# Editing a minibinder against an Mth938-like domain

Our target is an Mth938-like domain-containing protein from Paracoccaceae.

Here is its sequence: MSLLTEANFGASLPIDGYGPGFFRVAGEVHYGNLWLMADQKGDWGGLDDFAALEALSGQIDLLFVGTGPQLAHLPKPLVDALEARGIMCEPMATPTAARSYNVLLSEGRRVGCALLAMPEKV

And here is our starting minibinder: SKSRIVEKILKTILKIFDKVRETILKLNAEAEKGNGETEKEKKERESLEEQLLFLIAKLRALIGEYRREGSDRIFREILKVFAELMKIFKELMQ

This is the structural model for those sequences.
């Protein structure tokens, strides 16, 4: 019976939740912007941090890029850097990106994400 | 040939993604300026937009898989998901 839930993700890391300035990944809280792929996660410096994402080359077909509370255009330098590594990008508002990542991951697709955290209240 | 035809179809699909995303951005900008939507209409629009963005992402993933494996099964899935995308996009545009 519990086997039905683990068939969703295997060793891969799902996003369980998010809030102002944080994500919950496989039961652990991660503060700040996040990159996530397969069984690995780490801090992401945001839309001008290419280095954290370039190591994903050859491991994923598609990177969801969560742009915060609303869909926004990605900077061309980021897109160009990832495409040079064979990684297509799909921008989404962060909540949509997190949900879409989980769905495609559960289908066995080769996906990752880089998410701007939702803004903290002032 | 069939290979040439398939690649032309994939290129057409990829071009439509830009059109869909630009339409979503335009509709969102109009809503921020005040477009007279009720809360129900806003939720319906946002639901359709979310569905469209998900289907675009799924198509990108399937296209990547197709280019690696070349399976007719994957190509048929691409066409099925693309038909769904166009149906939802038509509903958004009314």
């Amino acid at each position: 019976m519990s086997l039905l839930t683990e068939a969703n993700f295997g060793a891969s890391l799902p996003i369980d939740g998010y809030g102002p300035g944080f994500f919950r990944v496989a039961g652990e809280v991660h503060y700040g912007n996040l990159w996530l792929m397969a069984d690995q996660k780490g801090d992401w410096g945001g839309l001008d941090d290419f280095a954290a994402l370039e190591a994903l080359s050859g491991q994923i077909d598609l990177l969801f890029v969560g742009t915060g509370p609303q869909l926004a255009h990605l900077p061309k330098p980021l897109v160009d850097a990832l495409e040079a590594r064979g990684i297509m990008c799909e921008p989404m508002a962060t909540p949509t990106a997190a949900r879409s990542y989980n769905v495609l991951l559960s289908e066995g697709r080769r996906v990752g994400c880089a998410l701007l955290a939702m803004p903290e209240k002032v | 040939s069939k290979s040439r035809i398939v690649e032309k179809i994939l290129k057409t699909i990829l071009k439509i993604f830009d059109k869909v995303r630009e339409t979503i951005l335009k509709l969102n900008a109009e809503a921020e300026k005040g477009n007279g939507e009720t809360e129900k209409e806003k939720k319906e629009r946002e639901s359709l937009e979310e569905q469209l963005l998900f289907l675009i992402a799924k198509l990108r993933a399937l296209i990547g898989e197709y280019r690696r494996e070349g399976s007719d099964r994957i190509f048929r899935e691409i066409l099925k998901v693309f038909a769904e995308l166009m149906k939802i996009f038509k509903e958004l545009m009314q």

All the structures and binding changes we discuss are computed predictions, not experimental observations.

## Trial 1: Ala57Arg

We begin on the binder's second helix, replacing Ala57, which rests against target Phe64 and Glu90, with arginine. Predicted affinity falls sharply, and the variant has no reliable bound position. Most likely, a space that suits a methyl group cannot hold a long, charged side chain.

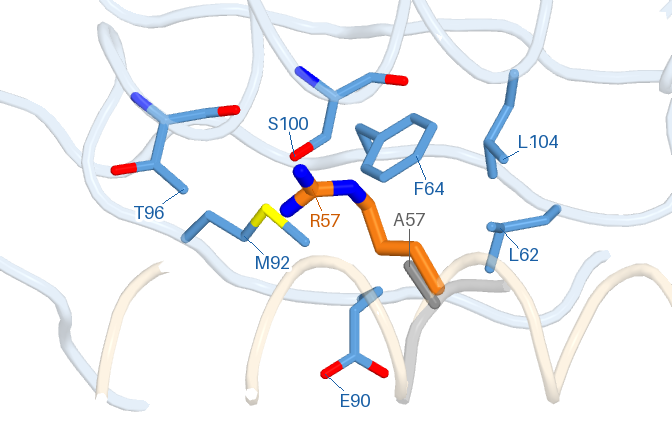
Ala57Arg is laid onto the earlier design's pose, with the old side chain gray, the new one orange, and target residues, including Phe64 and Glu90, blue. Only one of the repeated predictions is pictured each time, with dashes for its possible hydrogen bonds; only those that persist from model to model count as bonds in the text.

## Trial 2: Leu10Phe

Back on the starting design, we turn to helix 1, where Leu10, which has no lasting target contact, becomes phenylalanine. The edit is predicted to be tolerated, without gain. The ring finds no partner either, which probably explains why.

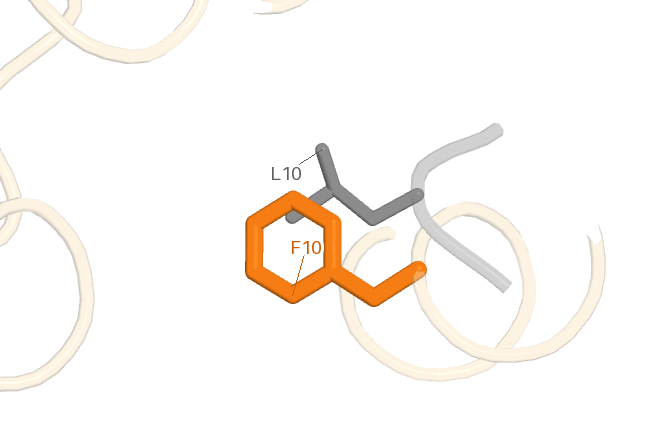
Leu10Phe is shown with no target residue near enough to draw.

## Trial 3: Glu32Arg

Further along helix 1, Glu32 hydrogen-bonds to target Gln70. What if arginine reverses its charge? Predicted affinity stays about level. Arg32 only grazes Gln70, so that hydrogen bond seems to contribute little.

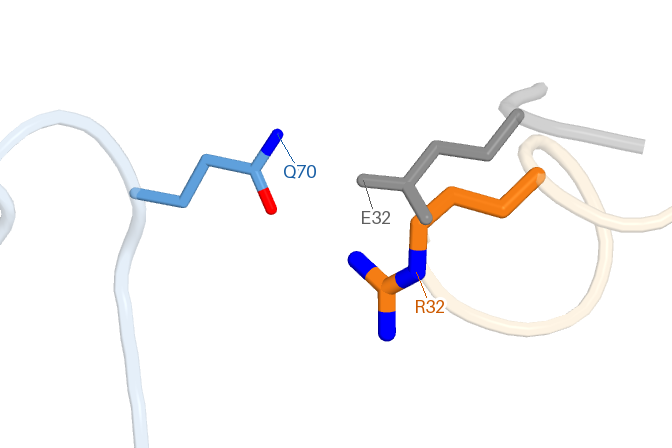
Glu32Arg appears beside target Gln70.

## Trial 4: Leu53Glu

On helix 2, we put glutamate in place of Leu53, which leans on target Leu71. The result is a poorer predicted binder. Glu53 meets target Met92 and hydrogen-bonds to the backbone of Ala93, while binder Ile24 takes over at Leu71. Binder Ala57 and Arg68 lose contact with target Glu90 and Arg110, respectively. Perhaps a negative charge is unwelcome in a greasy patch near the acidic Glu90.

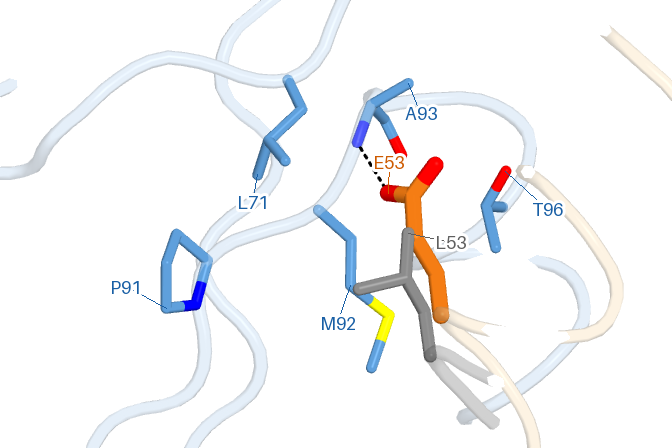
Leu53Glu is shown among target Leu71, Met92 and Ala93.

## Trial 5: Glu32Asn

We return to binder Glu32, the hydrogen-bond partner of target Gln70, and try the shorter, neutral asparagine. This is expected neither to help nor to hurt. Asn32 scarcely reaches Gln70, again suggesting a dispensable bond.

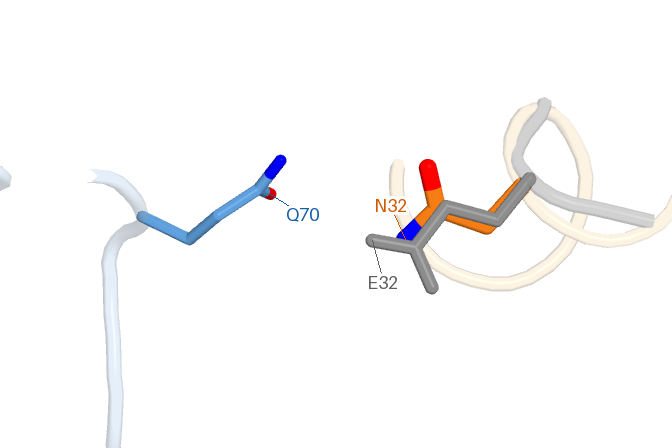
Glu32Asn is drawn with target Gln70.

## Trial 6: Glu50Gln

Glu50, on helix 2, touches and hydrogen-bonds to target Thr96 and forms a salt bridge with target Arg99. We swap it for glutamine, and predicted affinity falls. Gln50 only brushes both partners. Since the two side chains are nearly the same size, the negative charge is probably what matters.

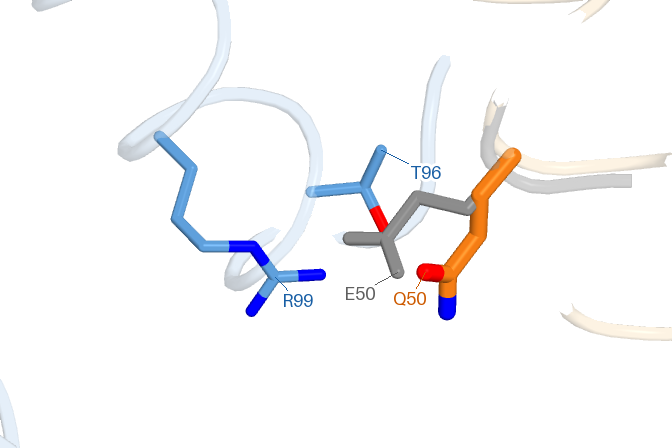
Glu50Gln is shown with target Thr96 and Arg99.

## Trial 7: Ile56Lys and Ala57Phe

Now two neighbors on helix 2 change together. Ile56, against target Glu90, becomes lysine, and Ala57, against target Phe64 and Glu90, becomes phenylalanine. The pair is predicted to be severely damaging, and no trustworthy complex emerges. We cannot separate the edits, but crowding at position 57 would explain both this result and the earlier one with arginine.

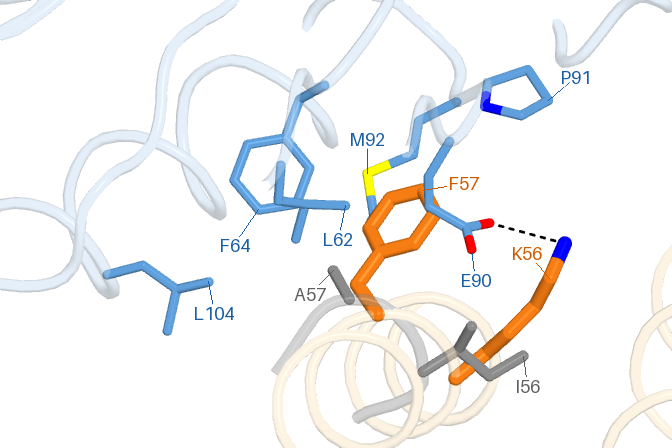
Ile56Lys and Ala57Phe appear with target residues including Phe64, Glu90 and Pro91.

## Trial 8: Gly64Arg and Leu85Lys

The starting sequence is still the best design so far. Its Gly64, on helix 2 and just within reach of target Asp61, becomes arginine. Leu85, on helix 3 and without a steady target partner, becomes lysine. Predicted affinity rises greatly, and we carry both edits forward.

Arg64 lies against target Asp61 and Met88, forms a salt bridge with Asp61, and hydrogen-bonds to the backbone of target Gly86. Helix 1 gains contacts with target Leu71 and Gln70, although binder Arg60 and Arg68 pull away from target Leu62 and Arg110. Lys85 stays off the interface, which makes Arg64 the more plausible contributor, but neither edit is tested alone.

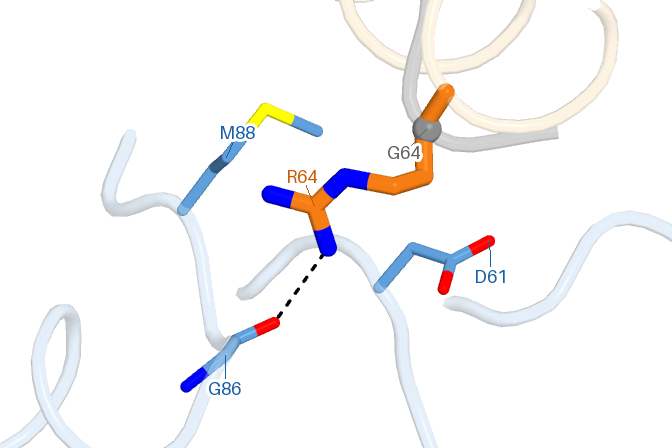
Gly64Arg is shown with target Asp61, Gly86 and Met88.

## Trial 9: Ala61Tyr and Arg64Thr

On helix 2, Ala61, which skims target Leu62 and Met88, becomes tyrosine. Meanwhile Arg64, with its links to target Asp61, Gly86 and Met88, becomes threonine. Predicted affinity hardly moves from the best design so far, and we keep neither edit.

Tyr61 spreads across target Asp61, Leu62, Arg109, Arg110 and Val111, hydrogen-bonding to the backbone of Arg110. Thr64 retains only Met88, and some helix 1 contacts disappear. Gains at one position may be offsetting losses at the other.

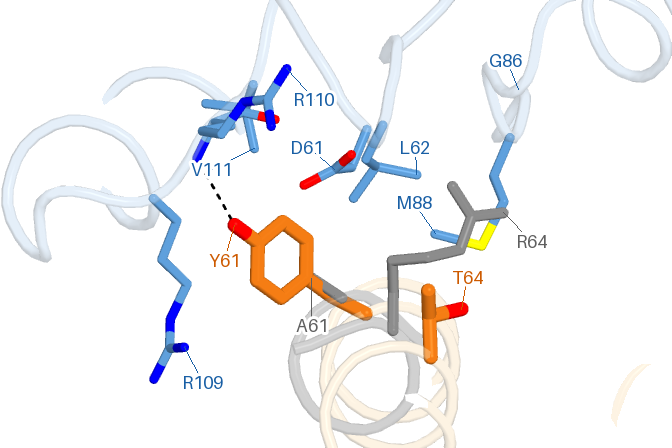
Ala61Tyr and Arg64Thr appear with target residues including Asp61, Leu62, Met88 and Arg110.

## Trial 10: Arg21Lys

In the best design so far, Arg21 on helix 1 rests on target Leu71. Changing it to lysine is predicted to be tolerated, with no advantage. Lys21 forms a salt bridge with target Glu90, while binder Ile24 and Asn28 let go of target Leu71 and Gln70, possibly an even trade.

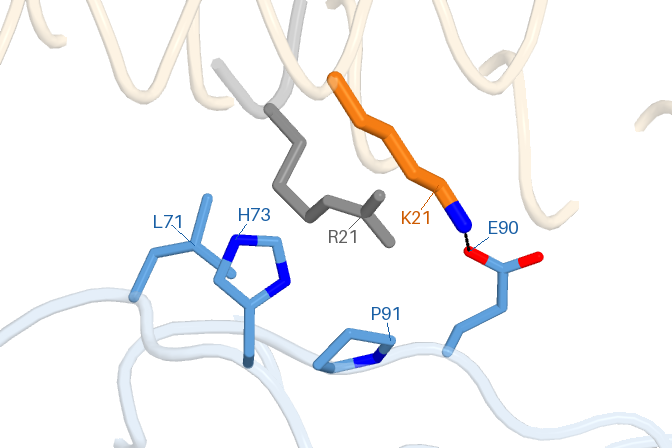
Arg21Lys is drawn near target Leu71, His73, Glu90 and Pro91.

## Trial 11: Lys58Met

Lys58, on helix 2, lies along target Leu104 and pairs with target Glu107, close to the like charge of target Arg109. We substitute methionine and get a much poorer predicted binder. Met58 holds no steady target contact, and helix 1 loses some packing too. The salt bridge apparently outweighs any repulsion from Arg109, and it may also hold the side chain against Leu104.

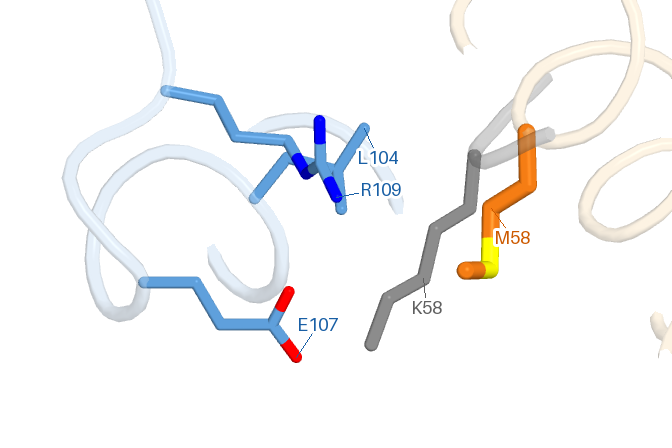
Lys58Met is shown with target Leu104, Glu107 and Arg109.

## Trial 12: Ala61Val

We revisit binder Ala61, with its faint touch on target Leu62 and Met88, and change it alone to valine. This edit is predicted to be advantageous, and it joins the best design so far. Val61 nestles against target Leu62 and Arg109. The larger nonpolar group probably fills space that alanine leaves open, and the gain comes even though the helix 1 contacts acquired in trial 8 are lost.

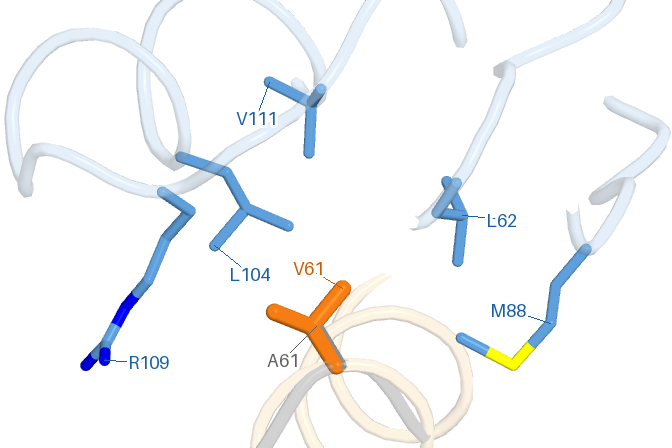
Ala61Val appears among target residues including Leu62, Met88 and Arg109.

## Trial 13: Glu32Gly

Binder Glu32 still hydrogen-bonds to target Gln70, and this time glycine removes the side chain altogether. Predicted affinity is essentially unchanged. Gly32 has no stable target contact, so three quite different replacements now suggest that this position matters little.

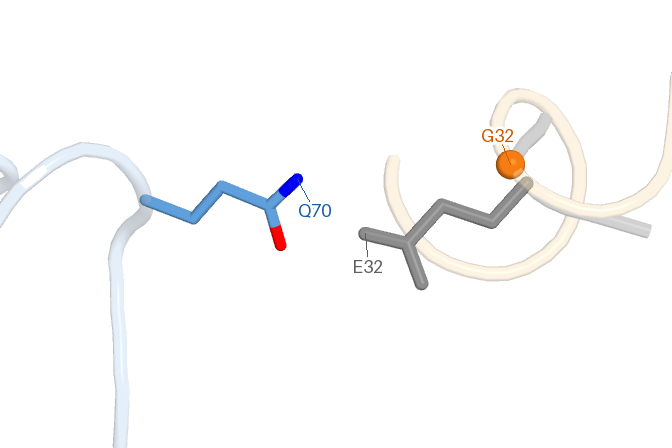
Glu32Gly is shown next to target Gln70.

## Trial 14: Arg21His and Leu62Gln

Binder Arg21, now salt-bridged to target Glu90 and resting on target Pro91, becomes histidine. The binder's own Leu62, on helix 2 and grazing target Arg109, becomes glutamine. Together they are expected to make little difference.

His21 hydrogen-bonds to Glu90, perhaps standing in for the salt bridge, and Gln62 remains at the fringe of Arg109. Binder Glu50 loses its hydrogen bond to target Thr96 without an evident net cost.

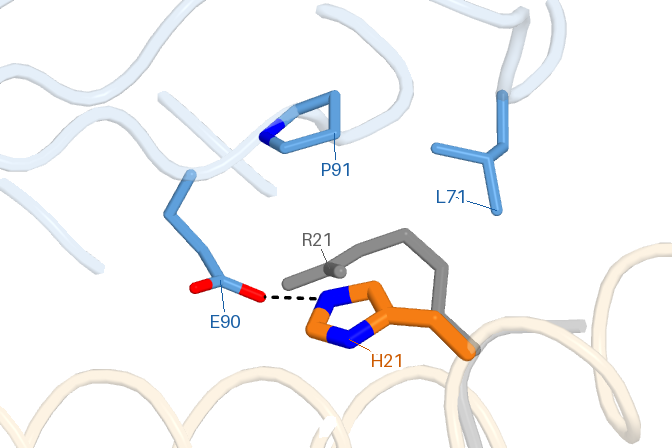
Arg21His is drawn with target Leu71, Glu90 and Pro91.

## Trial 15: Phe54Tyr

Phe54, on helix 2, covers Ser100, Val103 and Leu104 on a target helix. What does tyrosine's extra hydroxyl do? It leaves an equally good predicted binder. Tyr54 covers the same residues, suggesting that the shared aromatic ring does the work.

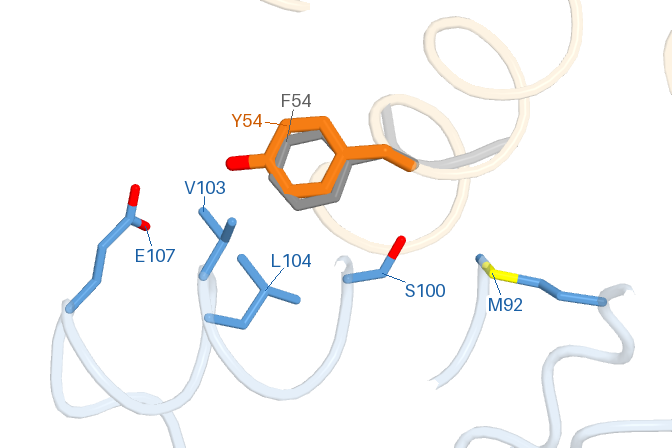
Phe54Tyr appears with target residues including Ser100, Val103 and Leu104.

## Trial 16: Leu25Phe and Leu53Arg

Leu25, on helix 1 against target Leu71 and His73, becomes phenylalanine. Binder Leu53, now only lightly touching target Leu71 and Met92, becomes arginine. Predicted affinity holds about steady, so neither edit is kept.

Phe25 has the same partners as before. Arg53 lies on Leu71, forms a salt bridge with target Glu90 and hydrogen-bonds to the backbone of target Pro91. Binder Ala57 and Arg60 also reach target Leu62, but binder Arg21 leaves Pro91 and Glu32 loses its hydrogen bond. These contacts do not clearly explain the lack of gain. Still, tolerance of arginine in this pair fits the idea that glutamate's problem at position 53 is its negative charge.

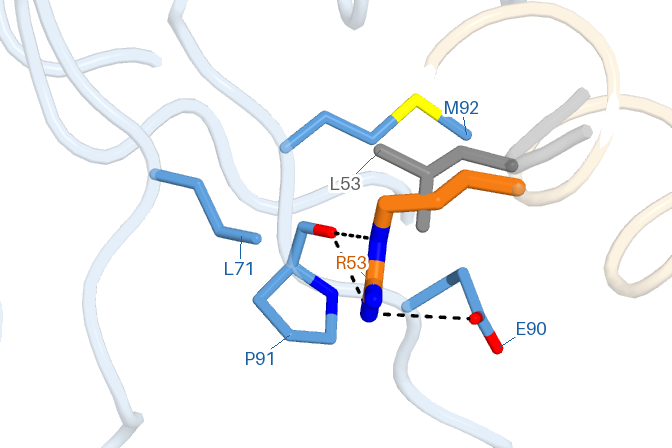
Leu53Arg is shown with target Leu71, Glu90, Pro91 and Met92.

## The design with Ala61Val, Gly64Arg and Leu85Lys

The overall best design comes from trial 12. It carries these three edits and is a far better predicted binder than the start, with a confidently modelled interface.

Here is its sequence: SKSRIVEKILKTILKIFDKVRETILKLNAEAEKGNGETEKEKKERESLEEQLLFLIAKLRVLIREYRREGSDRIFREILKVFAEKMKIFKELMQ

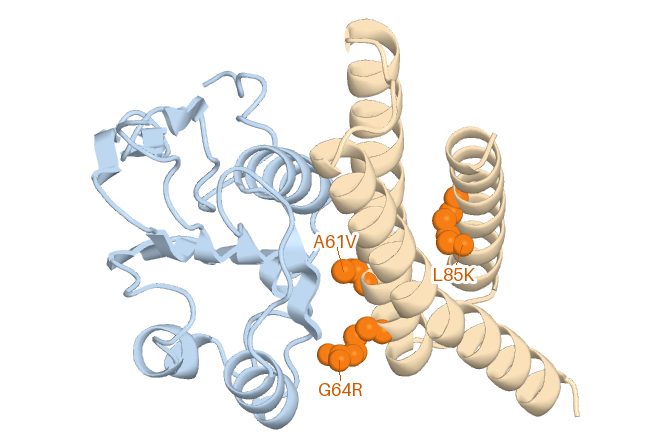
The whole complex shows the target in pale blue and the binder in pale orange, with Ala61Val, Gly64Arg and Leu85Lys as orange spheres.

So what does this target want? The predictions favor an interface carried by the binder's second helix, combining close packing with matched charges. For packing, they favor an aromatic ring at 54 over target Val103 and Leu104, a small alanine at 57 against target Phe64, and valine over alanine at 61 beside target Leu62.

For charge, they favor an acid at 50 for target Arg99 and a base at 58 for target Glu107. Arginine at 64, facing target Asp61, probably helps as well. Binder Arg60, Glu65 and Arg68 form modelled salt bridges with target Glu90, Arg109 and Asp61, though no trial tests them.

Helix 1 looks more forgiving, accepting the replacements tried at 10, 21, 25 and 32. What the predictions tell us to avoid is bulk at 57, a negative charge at 53, and removing the charge at 50 or, especially, at 58.